# Designing a Minibinder against a Planctomycetota Acyl-CoA Thioesterase

## The starting design and how it sits

The target is an acyl-CoA thioesterase from a Planctomycetota bacterium, possibly one domain of it. Enzymes of this family cut the thioester bond that joins an acyl group to coenzyme A.

Target sequence: MPYTCTRRILLNDVDAAGVVFFARLVAIAHEAYELALADAGLSLAKLIHDRGHLLPLVHSESDFKHPLRHGEDVHITVRCARIGSSSYTIAIDLAIPGKGQSVLAASMKQIHACVDRDLGESVPLPPEIRSGLEKLSGGPEVRKSGSLVEPEANP

The binder is a 63-residue minibinder with one main helix and two strands.

Starting binder sequence: DEKEELKEKLKEKGYEAIYSMAKKLAQAGDLDIEISMKVEVELDDDGDPVRARITFEFRWKKR

The two are predicted to dock like this:
């Protein structure tokens, strides 16, 4: 299941024109990502400091489609879009609630690798990390109401 | 010229924020990092930005 939260745009998030900095949007999205991991039972702090797994970004792509302004509420959706052997892709959408329709303000795709702290090398995703990422996805278990049914039809 | 100034401003602020965050993780793992950044900006007929795409590639290396 995707993780969702609401975040109000505050004074420290905006430039002189009252529009959100790109860098602040990335920081806001990363906070939401870390909270999404926690919701799935994965503490990033414990993974790094207790178990020696680093989950560094290797690729980040962000599309900014509509400005976000001081005082607006942003609905943030975080999901795991792909789970690979030693990496995974997180998709993050930032939307502004509108009159009956949300406006997609930004969409982000972030690829993380799993790196063993002591080896400094990419390693396969441990089962606990893979299991947590599956909880955040529209993956096989979640996408089809918990039964492994056929893929959703597309437009 | 305004388009290029916007791109440079976005690059400076974006790089600083991303590098600061990535450096914390690099220190925790005794890793070196290289970051490359690309900024693409689309303007409307009035010269106002309507869309931007910002891409980062990260290379991590054991010290």
């Amino acid at each position: 299941m995707p993780y969702t939260c609401t975040r109000r745009i505050l004074l420290n998030d905006v430039d002189a024109a009252g529009v959100v900095f790109f860098a602040r949007l990335v920081a806001i999205a990363h906070e939401a990502y870390e909270l999404a991991l926690a919701d799935a039972g994965l503490s990033l702090a414990k993974l790094i400091h207790d178990r020696g797994h680093l989950l560094p970004l290797v690729h980040s792509e962000s599309d900014f489609k509509h400005p976000l302004r001081h005082g607006e509420d942003v609905h943030i959706t975080v999901r795991c879009a792909r789970i690979g052997s030693s990496s995974y892709t997180i998709a993050i959408d930032l939307a502004i609630p509108g009159k009956g329709q949300s406006v997609l303000a930004a969409s982000m795709k972030q690829i993380h690798a799993c790196v063993d702290r002591d080896l400094g090398e990419s390693v396969p995703l441990p089962p606990e990390i893979r299991s947590g990422l599956e909880k955040l996805s529209g993956g096989p278990e979640v996408r089809k109401s918990g039964s492994l049914v056929e893929p959703e039809a597309n437009p | 010229d305004e388009k290029e100034e916007l791109k440079e401003k976005l690059k400076e602020k974006g790089y600083e924020a991303i590098y600061s965050m990535a450096k914390k993780l690099a220190q925790a793992g005794d890793l070196d990092i290289e970051i490359s950044m690309k900024v693409e900006v689309e303007l409307d007929d009035d010269g106002d930005p309507v869309r931007a795409r910002i891409t980062f590639e990260f290379r991590w290396k054991k010290r």

The structures are computed, and so is every effect on binding described here; experiments might give different answers.

In the starting model, strand 2 of the binder pairs with the target strand from Val58 to Phe64, through backbone hydrogen bonds from Ala52, Ile54, Phe56 and Phe58. Arg53 forms salt bridges with target Glu61 and Asp63. Helix 1 lies on the target's helices, with Ala17 and Ile18 near target Ala23 and Val26. The end of the helix and the start of strand 1 approach the target loops around Leu54 and Arg117.

Each step edits the parent sequence, meaning the best design so far. Edits are carried forward only if the result is predicted to bind better than that parent.

## Strand 2 and the start of strand 1

The first step combines Thr55 to Leu with Lys62 to Glu, both on strand 2. The pair is disfavored by the calculation, and the parent sequence stays. Thr55 has only light contact with target His59, Ser60 and Glu61, while Lys62 rests on Gly120. The model finds no reliable placement for the double variant. One plausible factor is charge: Glu62 would be an acid close to target Asp118.

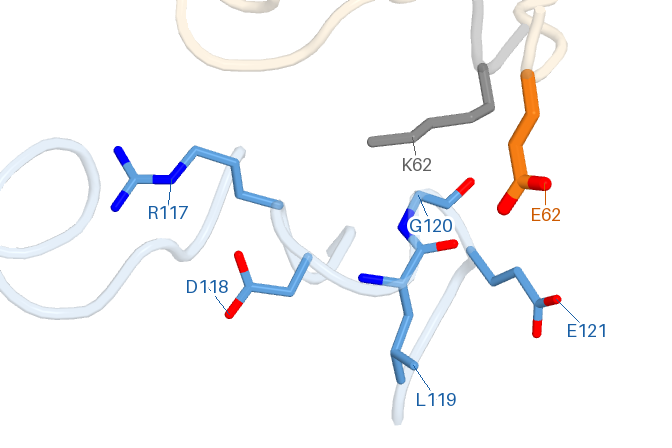
Lys62 to Glu beside target residues Arg117 to Glu121, with the old side chain gray, the new one orange and the target's residues blue. The close-ups each come from a single predicted structure, whose polar contacts are dashed; the discussion ignores those that don't recur across predictions.

The next step makes Arg53 to His and Thr55 to Val. Predicted affinity is essentially unchanged, so neither edit is kept. His53 replaces Arg53's salt bridges with hydrogen bonds to the same target residues, Glu61 and Asp63, and Val55 now touches Glu61. The trade looks roughly even, perhaps because histidine is still polar enough to suit two acids.

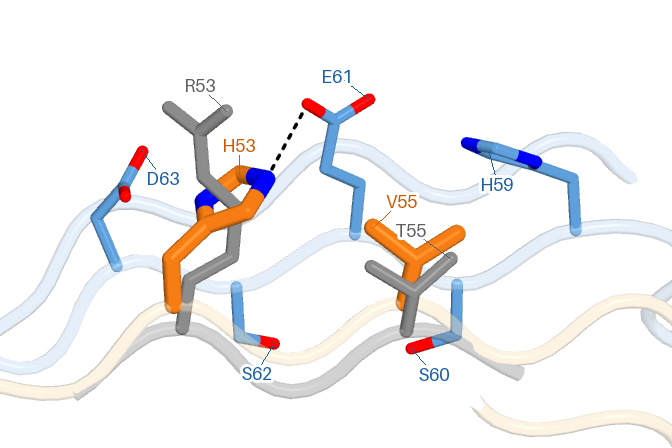
Arg53 to His and Thr55 to Val, facing target residues His59 to Asp63.

Leu31 to Tyr comes next, at the start of strand 1. The calculation sees no real difference, and Leu31 remains in the parent. The leucine sits against target Leu54; the tyrosine keeps that contact and adds Gly120. The larger ring evidently fits, but the extra contact brings no predicted gain in this background.

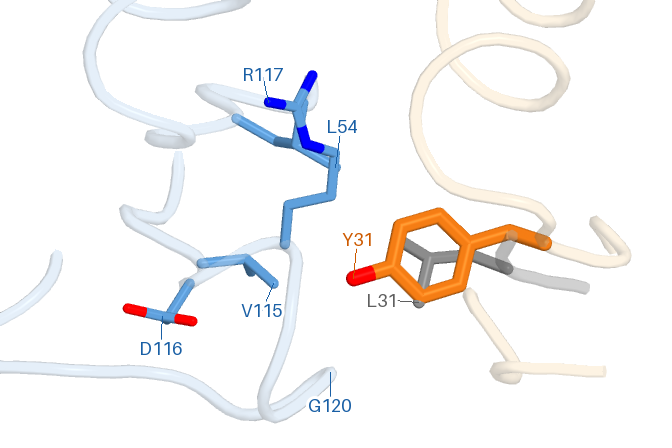
Leu31 to Tyr near target Leu54, Val115, Asp116, Arg117 and Gly120.

## The helix face and the end of strand 2

The following step is Ala28 to Asp, near the end of helix 1. It gives a poorer predicted binder, and the parent is unchanged. The backbone of residue 28 hydrogen-bonds to target Arg117 in the parent, but the variant has no dependable modelled pose to compare. An acid near an arginine might be expected to help, so the contacts leave this result unexplained.

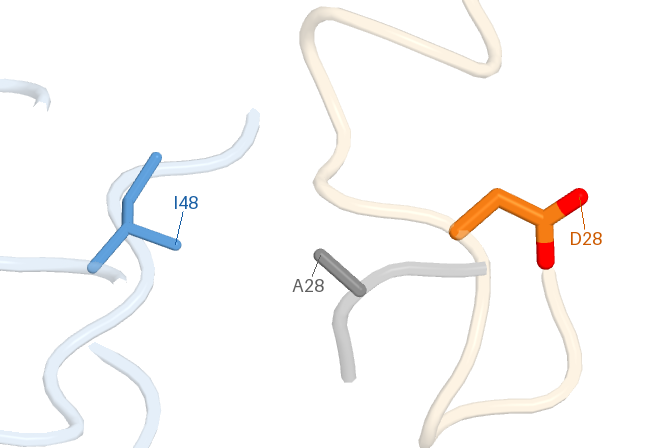
Ala28 to Asp near target Ile48, with the variant laid onto the earlier design's pose.

Lys62 to Met is tried by itself. Predicted affinity is lower, and Lys62 stays. The lysine lies over target Gly120, in a loop that also holds Asp116 and Asp118. Methionine is similar in length but uncharged, so the loss may reflect the missing positive charge, although the variant's own pose is too uncertain to show it.

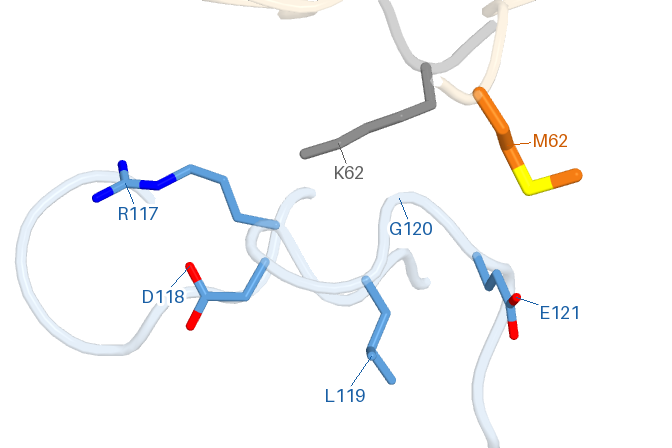
Lys62 to Met beside target residues Arg117 to Glu121.

On the helix, Ala17 becomes Thr. This edit is predicted to be damaging and is dropped. Residue 17 still touches target Ala23, but the whole binder shifts: Leu25 leaves Pro56 for His30, and Trp60 loses its side-chain hydrogen bond to the backbone of Leu57. Those losses may outweigh the new contacts that Ile18 and Met21 make with the target helix.

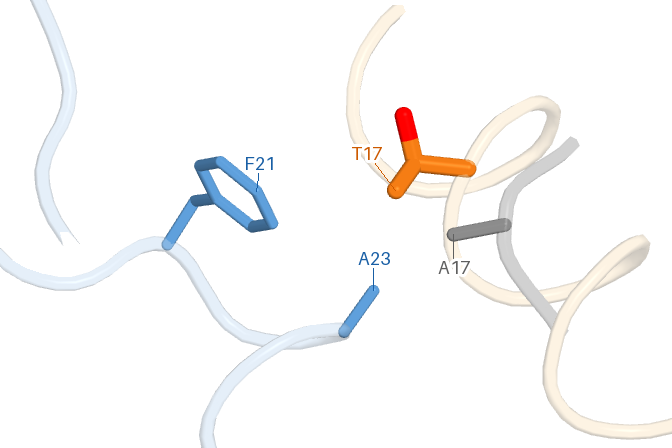
Ala17 to Thr near target Phe21 and Ala23, with the old binder laid onto the new pose.

The neighboring pair Ala17 to Ile and Ile18 to Lys follows. Together they make a poorer predicted binder, and the parent stands. Ile18 normally sits on target Val26, an oily surface where a charged lysine is a doubtful substitute. The variant's placement is unreliable, and the two edits cannot be separated.

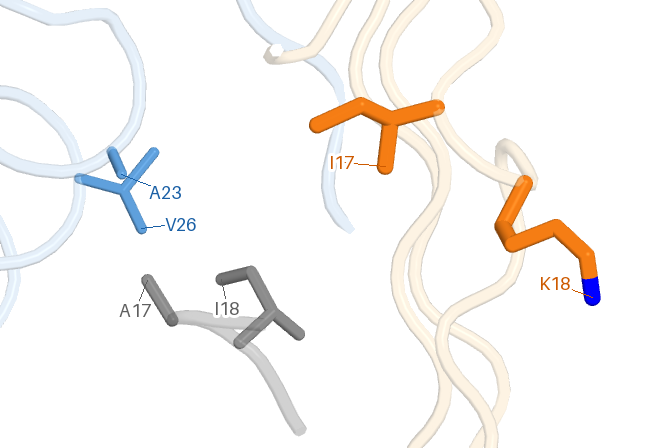
Ala17 to Ile and Ile18 to Lys near target Ala23 and Val26, with the variant laid onto the earlier design's pose.

Gly29 to Tyr is then paired with Trp60 to Asp. The result is a far poorer predicted binder, and both edits are discarded. Gly29 only grazes target Leu54 and Arg117, whereas Trp60, on strand 2, covers Pro56 and hydrogen-bonds to the backbone of Leu57. Aspartate lacks the broad aromatic surface of tryptophan, which may be part of the loss; the bulky Tyr29 may be another. No trustworthy pose distinguishes them.

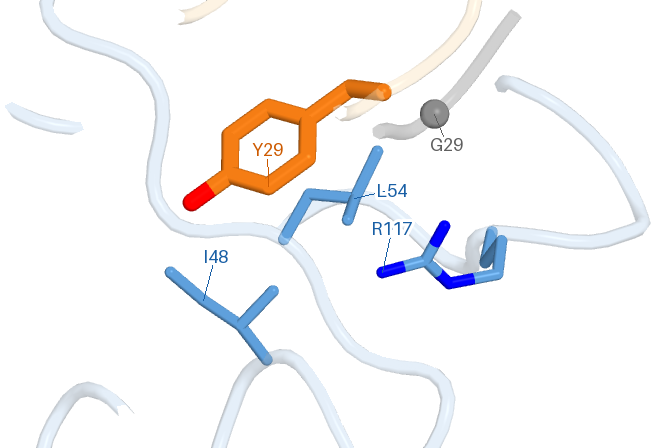
Gly29 to Tyr near target Ile48, Leu54 and Arg117.

## Charged contacts and the middle of strand 2

This step joins Ala28 to Glu with Arg53 to His. The combination is predicted to be tolerated, no better and no worse, so the parent remains. Glu28 keeps the backbone hydrogen bond to target Arg117 and adds a salt bridge to it. His53 gives up the salt bridges of Arg53 and its contact with Asp63, keeping a hydrogen bond to Glu61 and gaining one to the backbone of Ser62. Charge gained at one site may offset charge lost at the other.

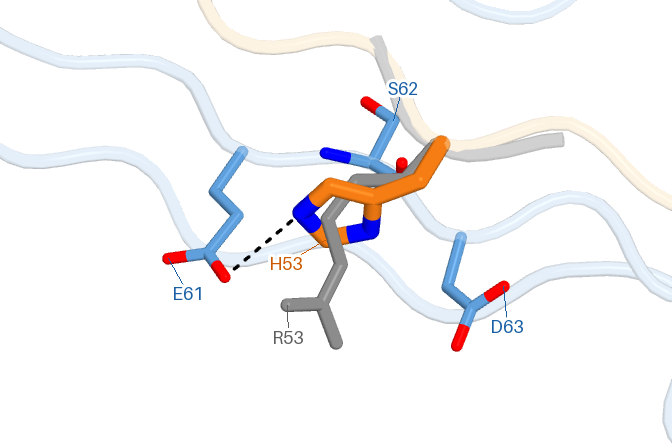
Arg53 to His beside target Glu61, Ser62 and Asp63.

Ile54 to Leu and Lys62 to Ile go in together. The calculation disfavors them, and the parent is kept. Leu54 retains the strand pairing with target Ser62 and its contact with Phe64 but loses Phe22. Ile62 still touches Gly120, without lysine's charge. The pose also moves, taking Leu25 off Pro56. Either edit could be responsible.

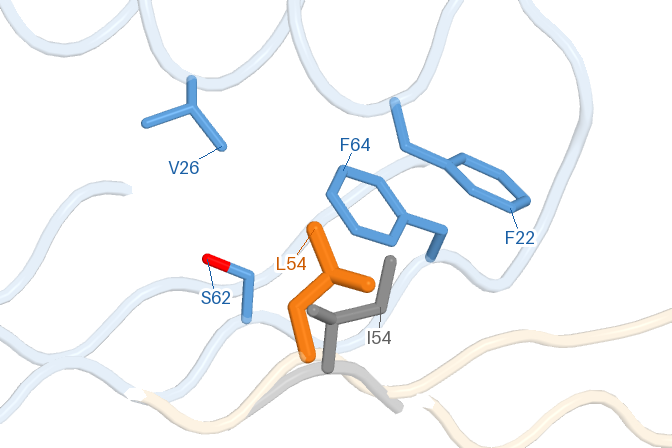
Ile54 to Leu near target Phe22, Val26, Ser62 and Phe64.

## Both ends of helix 1

Lys13 to Arg and Gly29 to Ala are made at opposite ends of the helix. This is a better predicted binder, and it becomes the parent sequence. Arg13 stays on target Phe21 as Lys13 did, while Ala29 gains a firm contact with Leu54. Met37, on strand 1, also reaches Phe22. The small added methyl group at 29 may help, but the pair is not tested separately.

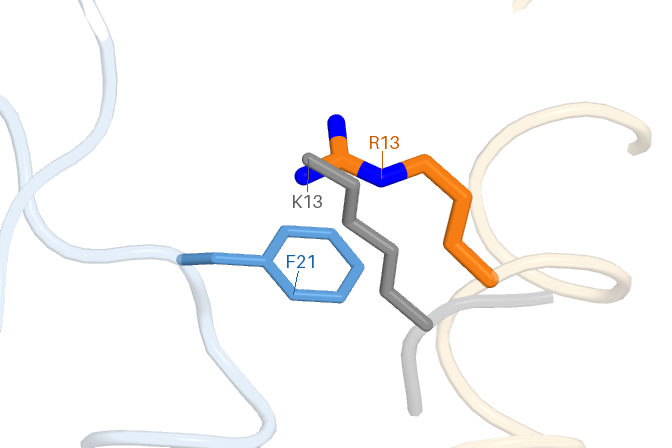
Lys13 to Arg beside target Phe21.

With those edits in place, Ala17 to Glu and Ala28 to Leu are added. Predicted affinity is higher again, and both are carried forward. Glu17 touches target Phe21 and Ala23, where alanine had only slight contact. Leu28 covers His49 and keeps its backbone hydrogen bond to Arg117. Longer side chains that fill more of the surface are a likely reason, with the credit shared.

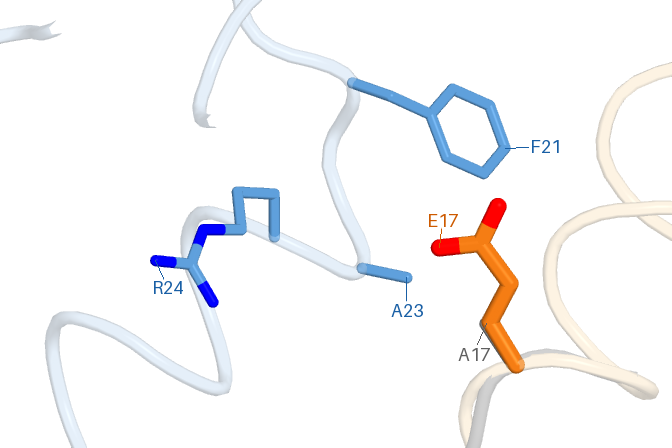
Ala17 to Glu near target Phe21, Ala23 and Arg24.

Leu28 to Glu now revisits the new leucine. It is a poorer predicted binder, so Leu28 stays. Glu28 still touches target His49 and hydrogen-bonds to it, but the backbone hydrogen bond to Arg117 is gone. The acid's new polar contact apparently does not make up for losing that bond and the leucine's oily surface.

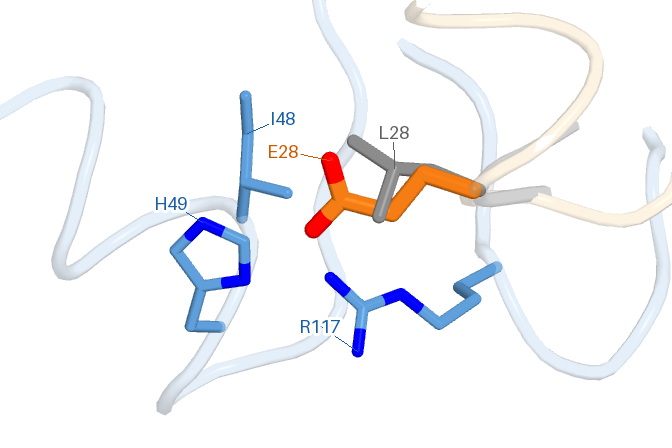
Leu28 to Glu near target Ile48, His49 and Arg117.

## The strand core and the helix that backs it

Leu31 to Phe and Ile54 to His are tried as a pair. Their combination is predicted to be damaging, and the parent holds. Phe31 gains contact with target Leu54, Val115 and Gly120, and His54 keeps the contacts of Ile54. Elsewhere, Glu17 loses Phe21, Ile18 loses Ala23 and Met37 loses Phe22. Placing a polar histidine between Phe22 and Phe64 may be unfavorable, though the pairing leaves this open.

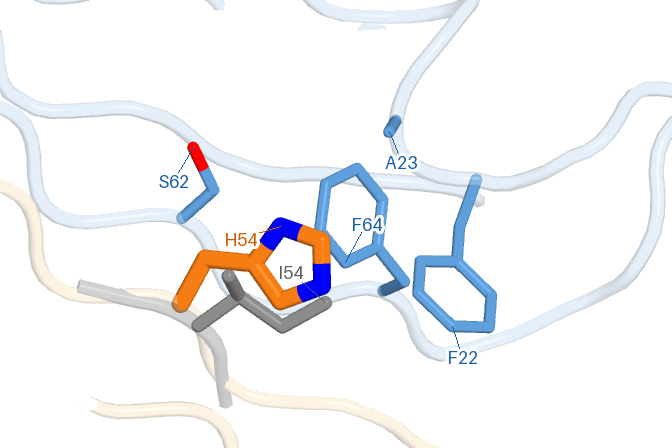
Ile54 to His near target Phe22, Ala23, Ser62 and Phe64.

Two helix edits follow, Ile18 to Arg and Ala29 to Glu. The outcome is a much poorer predicted binder, and neither survives. Arg18 keeps target Val26 but loses Ala23. Glu29 stays on Leu54 and gains a salt bridge to Arg117, yet Leu28 comes away from His49 and Glu17 from Phe21. A charged group in place of Ile18 on an oily patch is a reasonable suspect, not a proven one.

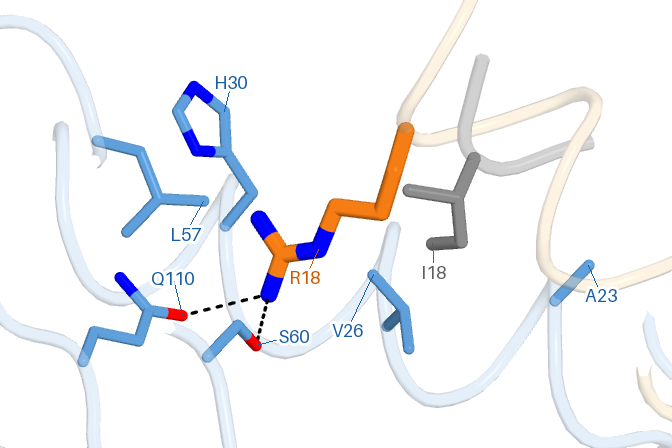
Ile18 to Arg near target Ala23, Val26, His30, Leu57, Ser60 and Gln110.

Leu25 to Asp on the helix is combined with Ala52 to Ser on strand 2. Predicted affinity is lower, and the parent is retained. Asp25 nearly loses contact with target Pro56, as might be expected when a short acid replaces an oily side chain. Ser52 keeps the backbone pairing with Phe64, so the contacts point more toward residue 25, without settling it.

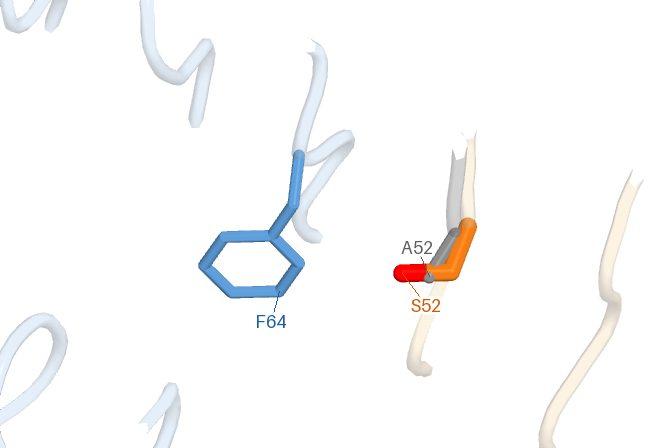
Ala52 to Ser beside target Phe64.

## The loop around Arg117 and the strand at His59

Leu31 to Tyr returns, now in the improved background. Here it is favored by the calculation, and Tyr31 joins the parent sequence. Leu31 had only light contact with target Leu54 and Gly120. Tyr31 covers both, reaches Val115, and its side chain hydrogen-bonds to the backbone of Asp116 and Arg117. Lys62 also touches Asp118. Tyrosine offers both an aromatic ring and a hydroxyl, which suits a loop with oily and polar parts.

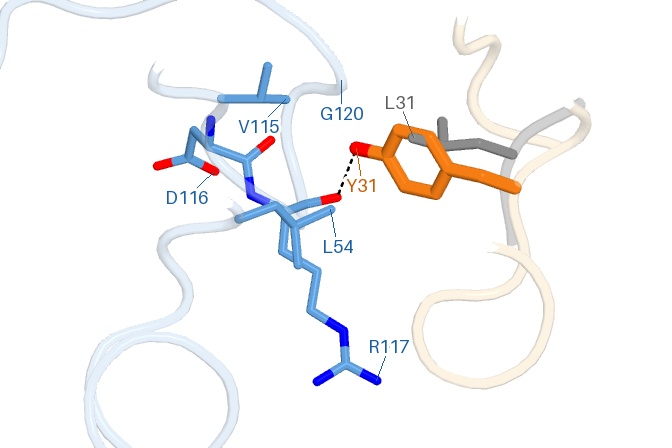
Leu31 to Tyr near target Leu54, Val115, Asp116, Arg117 and Gly120.

Glu57 to Ser is made on strand 2. Predicted affinity stays level, so Glu57 is kept. Ser57 preserves the hydrogen bond to target His59 but loses the closer packing. Phe56 moves from Phe22 to Val26 and Ser60, and Met37 leaves Phe22. These gains and losses seem to balance.

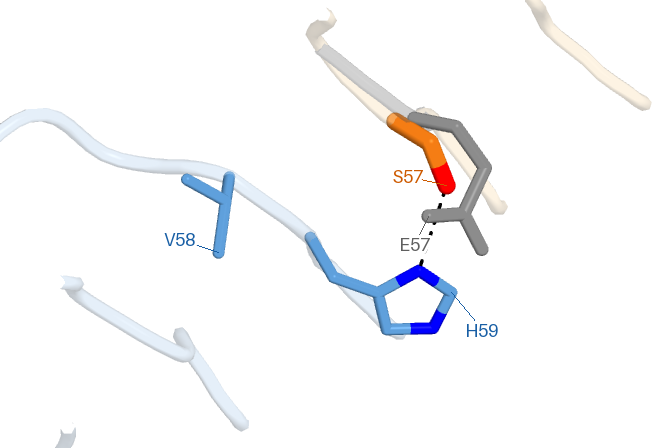
Glu57 to Ser beside target Val58 and His59.

The best design is therefore the parent with Arg13, Glu17, Leu28, Ala29 and Tyr31, predicted to bind far better than the starting design.

Best binder sequence: DEKEELKEKLKERGYEEIYSMAKKLAQLADYDIEISMKVEVELDDDGDPVRARITFEFRWKKR

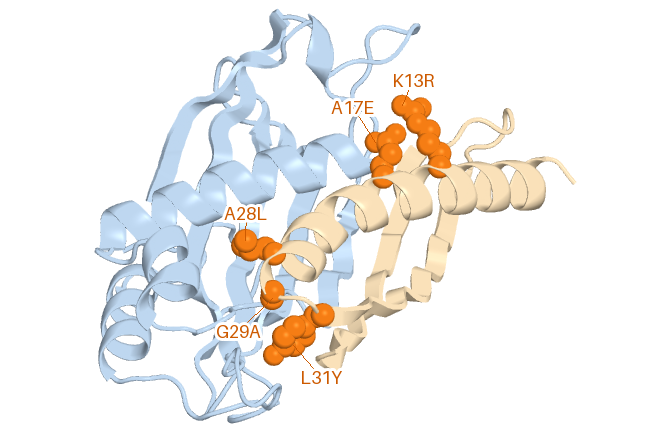
The whole complex of the best design, target pale blue and binder pale orange, with side chains that differ from the start as orange spheres.

## What this target wants from a binder

The predictions favor a strand that pairs with target residues Val58 to Phe64, backed by a helix on the oily surface around Phe21, Ala23 and Val26. On that strand, position 54 is best left as isoleucine, although its leucine and histidine variants were each tested with another edit. Position 53 faces Glu61 and Asp63 and accepts arginine or histidine. Position 57 tolerates serine in place of glutamate. Trp60 is worth keeping over Pro56, with the caution that its only replacement came alongside a bulky Tyr29.

Lysine is the favored residue at 62, beside an acidic loop: methionine alone is worse, and glutamate and isoleucine do poorly in combinations.

On the helix, positions 18 and 25 appear to need oily side chains, since the charged versions tried all fall in losing pairs. Position 17 is selective: threonine is unfavorable, isoleucine fails in a pair, and glutamate succeeds in one. At 28, leucine beats glutamate directly in the improved background, while aspartate is worse in the original. Position 29 seems to want something small, with alanine part of a favored pair and tyrosine and glutamate part of strongly disfavored ones.

At position 31, tyrosine is the clearest lesson in context. It changes nothing in the starting design but helps once the helix has been improved, so a neutral edit can merit a second look after its surroundings change.